# Nanobody replacements against a HEAT repeat protein

The surface covered by the nanobody was a patch of helices and connecting loops, with exposed phenylalanines among charged side chains. It belonged to a HEAT repeat domain-containing protein from a Dehalococcoidia bacterium.

Target sequence: MKDIAELTKQLGEKDSGMRRSAAELLGSTADETVIDALIPVLKDENRFVRQEAVLALKKIGGSRAAEHLTQALNTEKNEFVRDFIKMALERLQSKESASS

Starting nanobody: QVQLQESGGGLVQAGGSLRLSCAVSGSISSILGVGWYRQAPGKQREFVASIFSDGKIIYRDSVKGRFTISRDNAKNTVYLQMNSLKPEDTAVYYCNAAEGPEAPADPDGTYWGQGTQVTVSS

Numbering is sequential along each chain and follows no antibody scheme. Every structure and binding call here came from computation rather than experiment.

At the start, the binder's three CDR loops gathered around target Phe48, while its framework lay against target Phe80 and Phe84.

## Step 1: F52Y and G100E

With F52Y and G100E, the nanobody was predicted to bind more tightly. In CDR2, Phe52 had rested on target Arg20 and Phe48. Tyr52 kept the Phe48 contact and hydrogen-bonded to target Gln51, as its added hydroxyl allows. CDR3 position 100 only grazed the target before and after. The pose also shifted, so neither replacement could take sole credit. Both were carried forward.

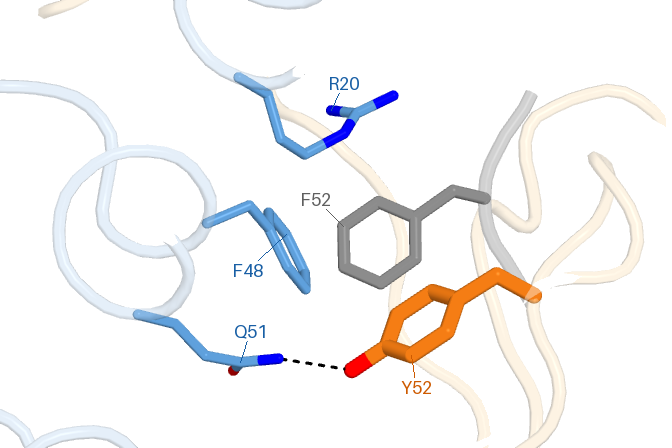
F52Y, with the old side chain gray, the new one orange, and target Arg20, Phe48 and Gln51 blue. Dashes in these pictures mark polar contacts in a single prediction; the text goes by what most predictions agree on, which may be fewer bonds.

## Step 2: K56R and D106Y

Relative to the best design so far, K56R with D106Y made the predicted interaction stronger. Like the lysine, CDR2 Arg56 formed salt bridges with target Glu24 and Glu52. CDR3 position 106 had no lasting contact in either form. Arginine's broader charged group may span two carboxylates better, but the contacts did not explain the gain. Both were kept.

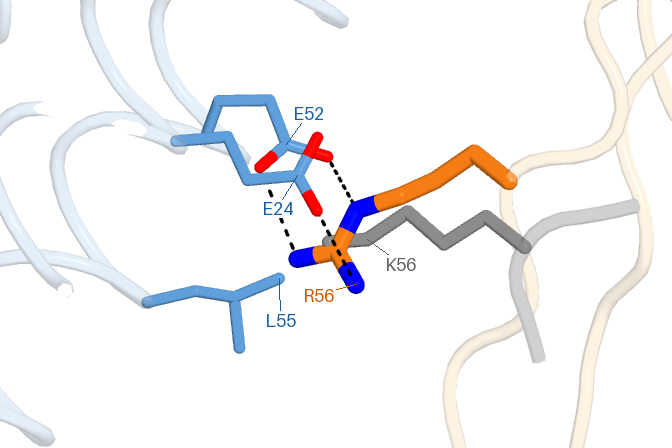
K56R beside target Glu24, Glu52 and Leu55.

## Step 3: S53N, P104R and T110D

Introduced into the best design so far, S53N, P104R and T110D produced no net change in predicted binding. In CDR3, Arg104 gained a salt bridge to target Glu45, and Asp110 traded packing on target Phe80 for one to target Arg47. CDR2 position 53 stayed out of contact. Binder Tyr52 lost its hydrogen bond, perhaps offsetting the new charge pairs. None was kept.

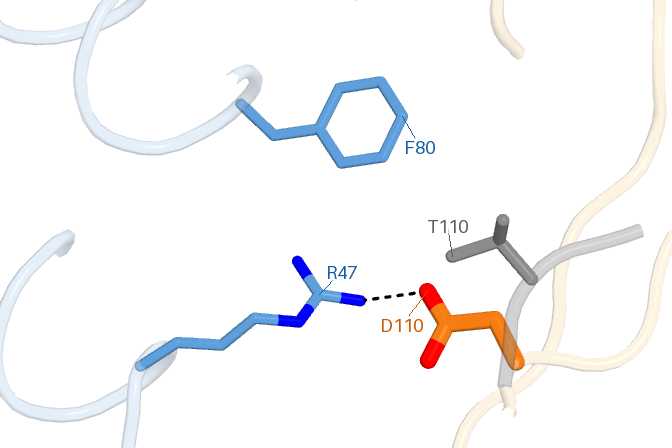
T110D beside target Arg47 and Phe80.

## Step 4: T110D

Looked at T110D alone. Predicted call: reduced binding. Binder Asp110 paired with target Arg47 and still touched target Phe80, but framework Arg45 lost its salt bridge to target Glu79. In this background, the new pair apparently did not repay its costs. Threonine stayed.

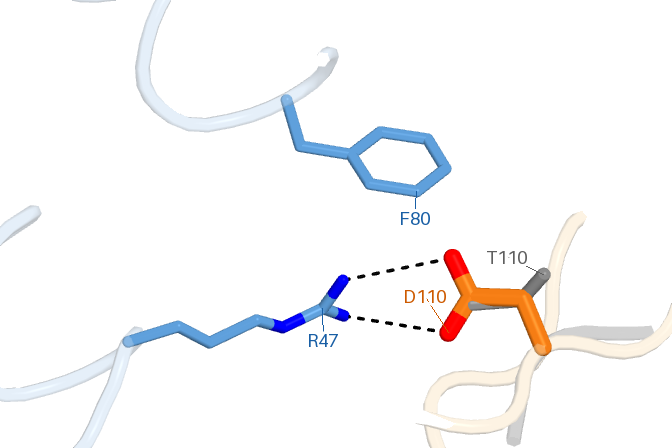
The lone T110D replacement with target Arg47 and Phe80.

## Step 5: Y52Q, I58L and N96G

What Y52Q, I58L and N96G did to predicted binding was reduce it sharply. Binder Gln52 lost the tyrosine's hold on target Phe48 and Gln51. CDR2 Leu58 covered target Leu55 and Phe84 as isoleucine had, while CDR3 Gly96 gave up a glancing contact with target Phe80. Losing the aromatic ring was a plausible cause, though not isolated. The set was dropped.

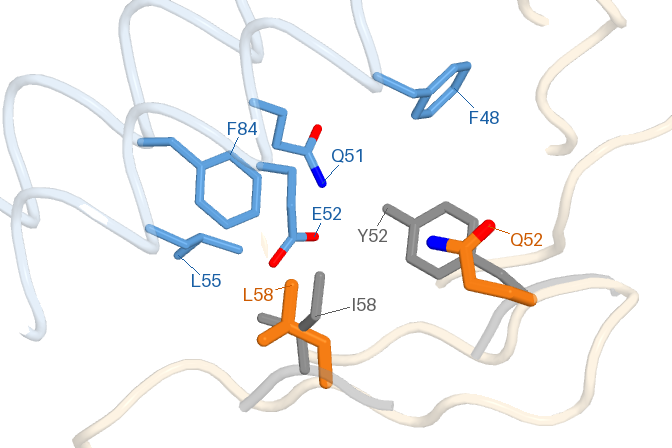
I58L and Y52Q among target Phe48, Gln51, Glu52, Leu55 and Phe84.

## Step 6: P104R and A105P

With P104R and A105P, the nanobody was predicted to bind far more loosely. Neither CDR3 position held the target before or after, so the contacts offered no explanation. Moving a proline along by one residue may have disturbed the loop's shape. Neither was kept.

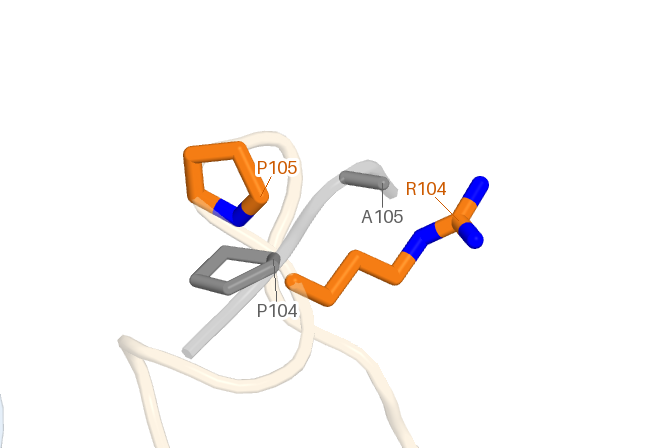
P104R and A105P, with the old binder laid onto the new pose.

## Step 7: E100Q

Relative to the best design so far, E100Q made the modelled interaction weaker. Binder Glu100 had by now been hydrogen-bonding to target Asn46, whereas glutamine found no steady partner. Binder Arg56 also came near the like charge of target Arg20. Since glutamate and glutamine are similar in size, the negative charge probably mattered. Glutamate stayed.

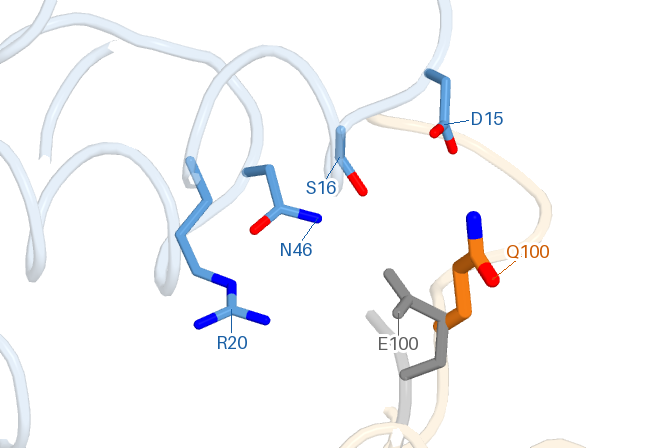
E100Q near target Asp15, Ser16, Arg20 and Asn46.

## Step 8: E102P and A105P

Introduced into the best design so far, E102P and A105P produced a large loss in predicted binding. Both CDR3 positions lacked steady contacts in either form. Proline restricts the backbone, and the replacement shared with step 6 cast suspicion on A105P without isolating it. Both were discarded.

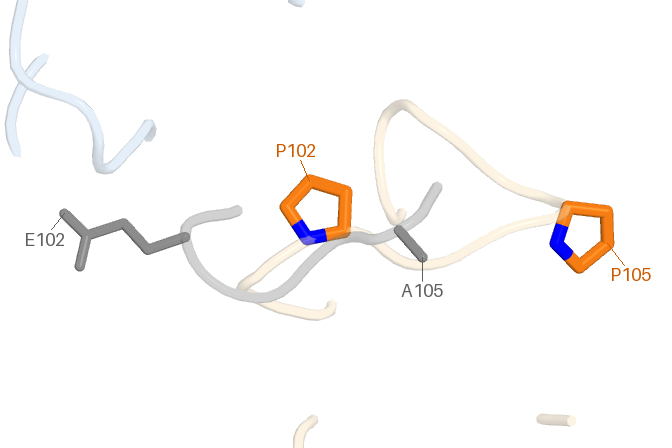
E102P and A105P, with the old binder superimposed on the new pose.

## Step 9: R56F and P101D

Looked at R56F with P101D. Predicted call: greatly reduced binding. The variant could not be placed reliably on the target, leaving its contacts unknown. Previously, binder Arg56 had bridged target Glu24 and Glu52, and CDR3 Pro101 had leaned on target Phe48. An uncharged ring facing acids and an acid facing a ring both seemed poor matches. Neither was kept.

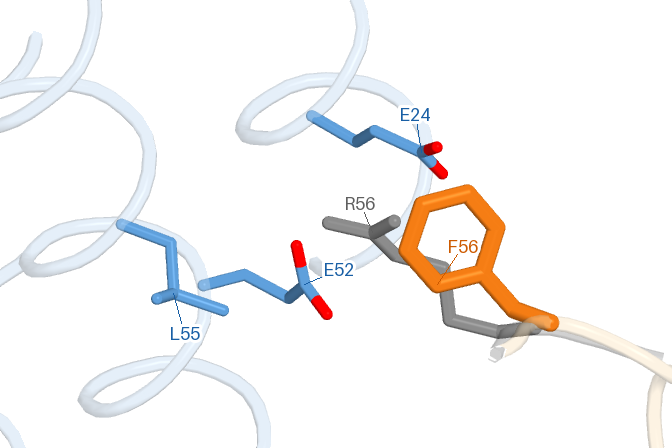
R56F laid onto the earlier design's pose, near target Glu24, Glu52 and Leu55.

## Step 10: G33V

What G33V did to predicted binding was improve it. Glycine at this CDR1 position had made no steady contact, whereas valine reached target Phe48, probably filling space beside the ring with nonpolar surface. In the framework, Phe47 gained a backbone hydrogen bond to target Asp83, and Arg45 lost its pairing with target Glu79. Valine was carried forward.

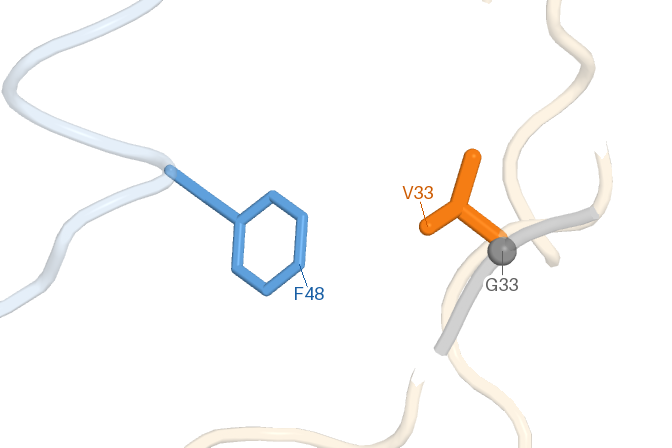
G33V beside target Phe48.

## Step 11: D54G, P107T and T110D

With D54G, P107T and T110D, the nanobody was predicted to bind more tightly. Removing CDR2 Asp54 broke a salt bridge to target Arg20, but binder Glu100 took over that pairing and binder Leu32 settled against the same arginine. Binder Asp110 exchanged target Phe80 for a salt bridge to target Arg47, while position 107 stayed out of contact. Because T110D alone had hurt, the gain presumably depended on its companions or the changed background. All three were kept.

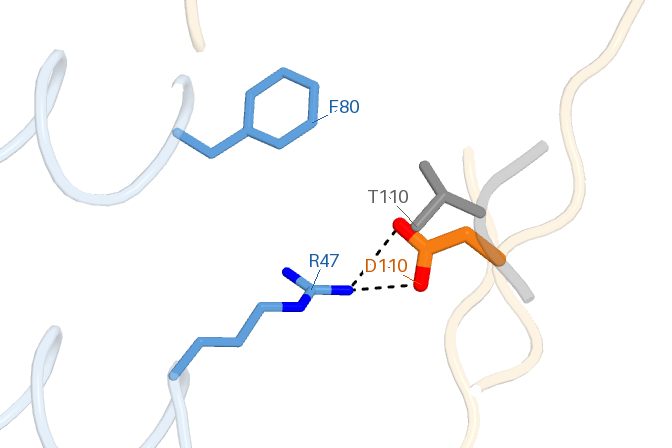
T110D shown with target Arg47 and Phe80.

## Step 12: P104R

Relative to the best design so far, P104R made the predicted interaction neither stronger nor weaker. Neither side chain engaged the target, although binder Glu100 lost its hydrogen bond to target Asn46. This tolerance pointed further toward A105P as the trouble in step 6. Proline stayed.

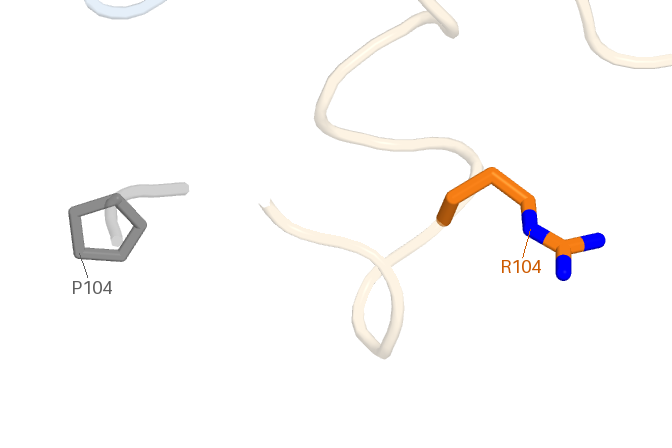
P104R, with the old binder overlaid on the new pose.

## Step 13: L32Y, Y52L and I58F

Introduced into the best design so far, L32Y, Y52L and I58F produced a large loss in computed binding. CDR1 Tyr32 kept contact with target Arg20 and Phe48, adding a hydrogen bond to the arginine. Binder Phe58 still covered target Leu55 and Phe84, but binder Leu52 lost the tyrosine's contact, at that point with target Arg20. Framework Arg60 and Asp61 lost salt bridges to target Asp83 and Lys58, respectively, perhaps because the larger rings changed the seating. The set was dropped.

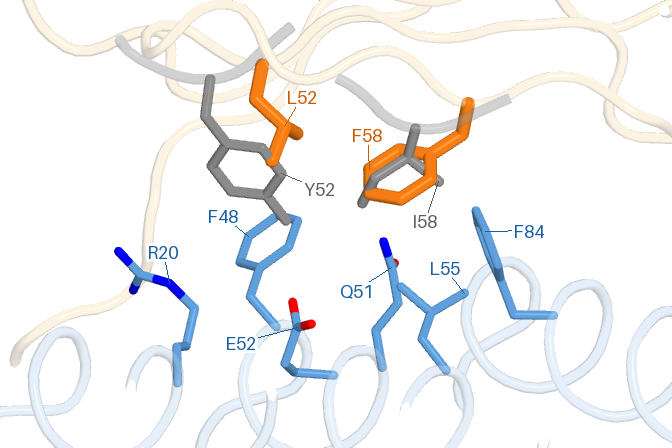
I58F and Y52L with target residues including Arg20, Phe48, Leu55 and Phe84.

## Step 14: G109I

Looked at G109I. Predicted call: enhanced binding. This CDR3 position had no steady target contact as either residue. However, binder Pro101 gained a backbone hydrogen bond to target Asn46, and binder Tyr106 came to rest on target Glu45 and Asn46. Exchanging flexible glycine for a branched residue may have steered the loop toward the target. Isoleucine was carried forward.

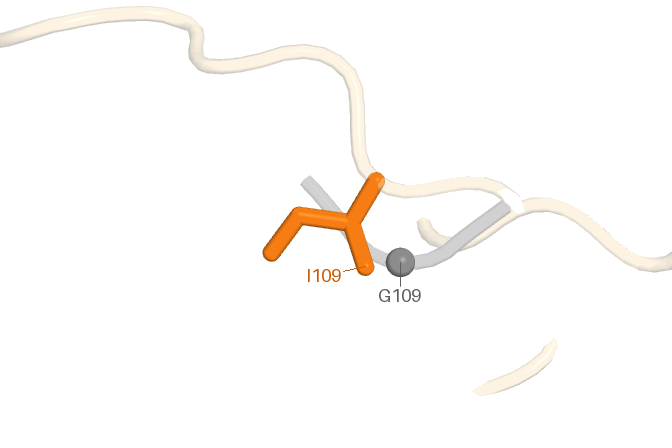
G109I, with no target residue near enough to draw.

## Step 15: Y52R and P101Q

What Y52R and P101Q did to predicted binding was reduce it. Binder Arg52 gained a salt bridge to target Glu52, but left target Phe48 and sat near positively charged target Arg20. Binder Gln101 only brushed target Asn46, losing proline's packing and backbone hydrogen bond. Either replacement could have been responsible, and neither was kept.

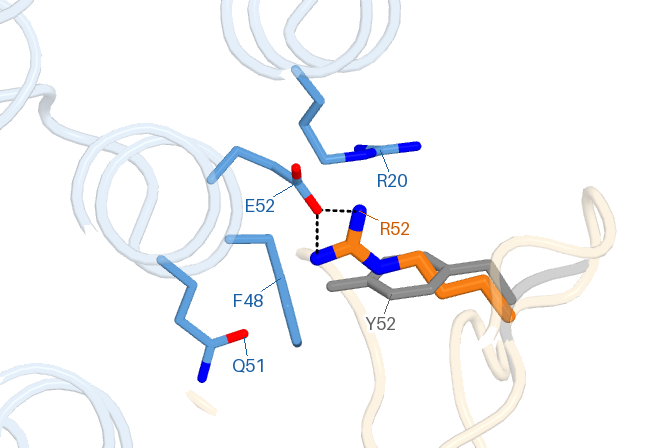
Y52R among target Arg20, Phe48, Gln51 and Glu52.

## Step 16: Y52D, I58L and Y106N

With Y52D, I58L and Y106N, the nanobody was expected to bind more loosely. Binder Asp52 lost contact with target Phe48, while Leu58 preserved isoleucine's contacts. Binder Asn106 hydrogen-bonded to target Glu45 but no longer covered target Asn46. Small polar groups seemingly could not make up for two aromatic rings. The set was discarded.

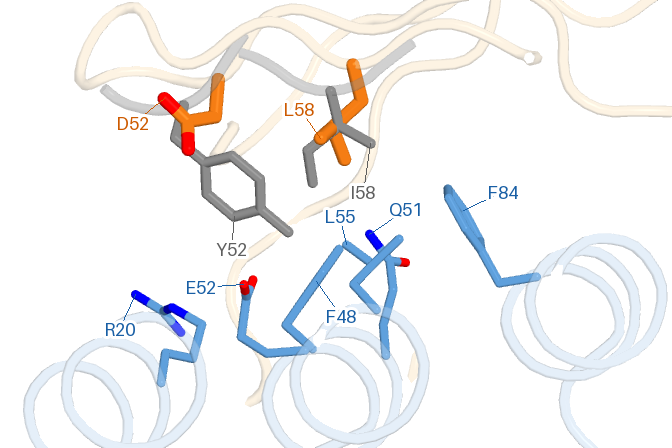
I58L and Y52D with target residues including Arg20, Phe48, Leu55 and Phe84.

## Step 17: P101V

Relative to the best design so far, P101V made the predicted interaction weaker. Binder Pro101 had lain against target Asn46 and Phe48, with a backbone hydrogen bond to the former. Valine merely skimmed that asparagine. Binder Tyr52 also left target Phe48, and binder Asp108 lost a hydrogen bond to target Asn78. Proline probably supplied loop geometry as well as nonpolar surface, and it stayed.

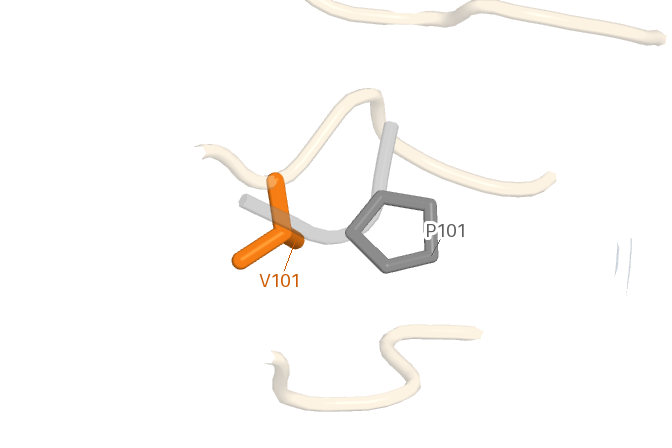
P101V, with the old binder laid onto the new pose.

## Step 18: L32S and D110N

Introduced into the best design so far, L32S and D110N produced a large loss in predicted binding. Binder Ser32 lost leucine's packing against target Arg20 and Phe48. Binder Asn110 touched target Phe80 but held target Arg47 by a hydrogen bond in place of a salt bridge. Lost bulk and lost charge may both have contributed. Neither was kept.

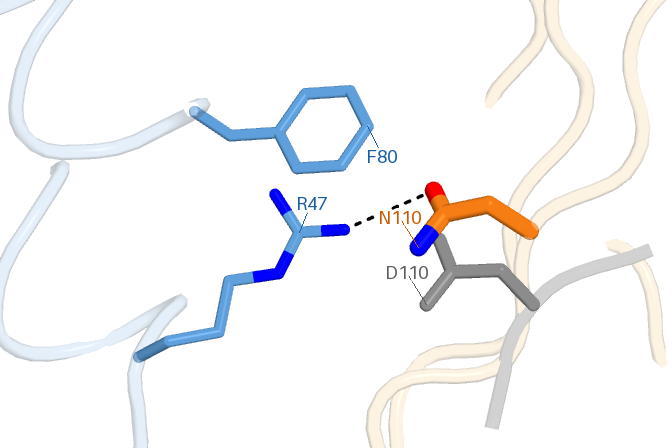
D110N beside target Arg47 and Phe80.

## The final design

The best design overall came from step 14 and was predicted to bind far better than the start, with a confidently modelled interface. It carried G33V, F52Y, D54G, K56R, G100E, D106Y, P107T, G109I and T110D.

Final sequence: QVQLQESGGGLVQAGGSLRLSCAVSGSISSILVVGWYRQAPGKQREFVASIYSGGRIIYRDSVKGRFTISRDNAKNTVYLQMNSLKPEDTAVYYCNAAEEPEAPAYTDIDYWGQGTQVTVSS

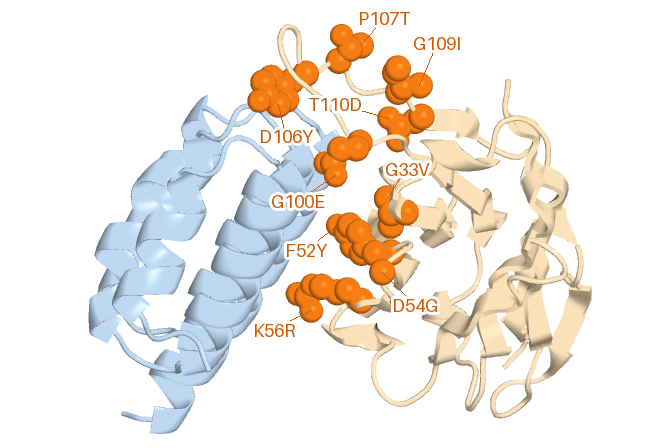
The whole final complex, with the target pale blue, the binder pale orange and side chains that differ from the start as orange spheres.

## What this target wants from a binder

The predictions favored a nonpolar enclosure for target Phe48, built from binder Leu32, Val33, Tyr52, Ala98 and Pro101. Single replacements supported valine at 33 and proline at 101. Further hydrophobic contact came from binder Tyr37 and Trp112 on target Phe80, and binder Phe47 and Ile58 on target Phe84.

Around these rings, the predictions favored complementary charges: binder Arg56 for target Glu24 and Glu52, binder Glu100 for target Arg20, and binder Asp108 and Asp110 for target Arg47, although Asp110 was accepted only in combination. Framework Arg60 paired with target Asp83, and framework Asp61 with target Lys58 and Arg91. CDR3 shape also appeared to count, with isoleucine preferred to glycine at 109 and binder Tyr106 lying over target Glu45 and Asn46.

The predictions disfavored neutralizing binder Glu100 or replacing Pro101. They also went against every variant that replaced binder Leu32, Tyr52 or Arg56, or put proline at 105, though those changes were never isolated. An extra salt bridge or hydrogen bond did not reliably improve predicted binding when other contacts were given up for it.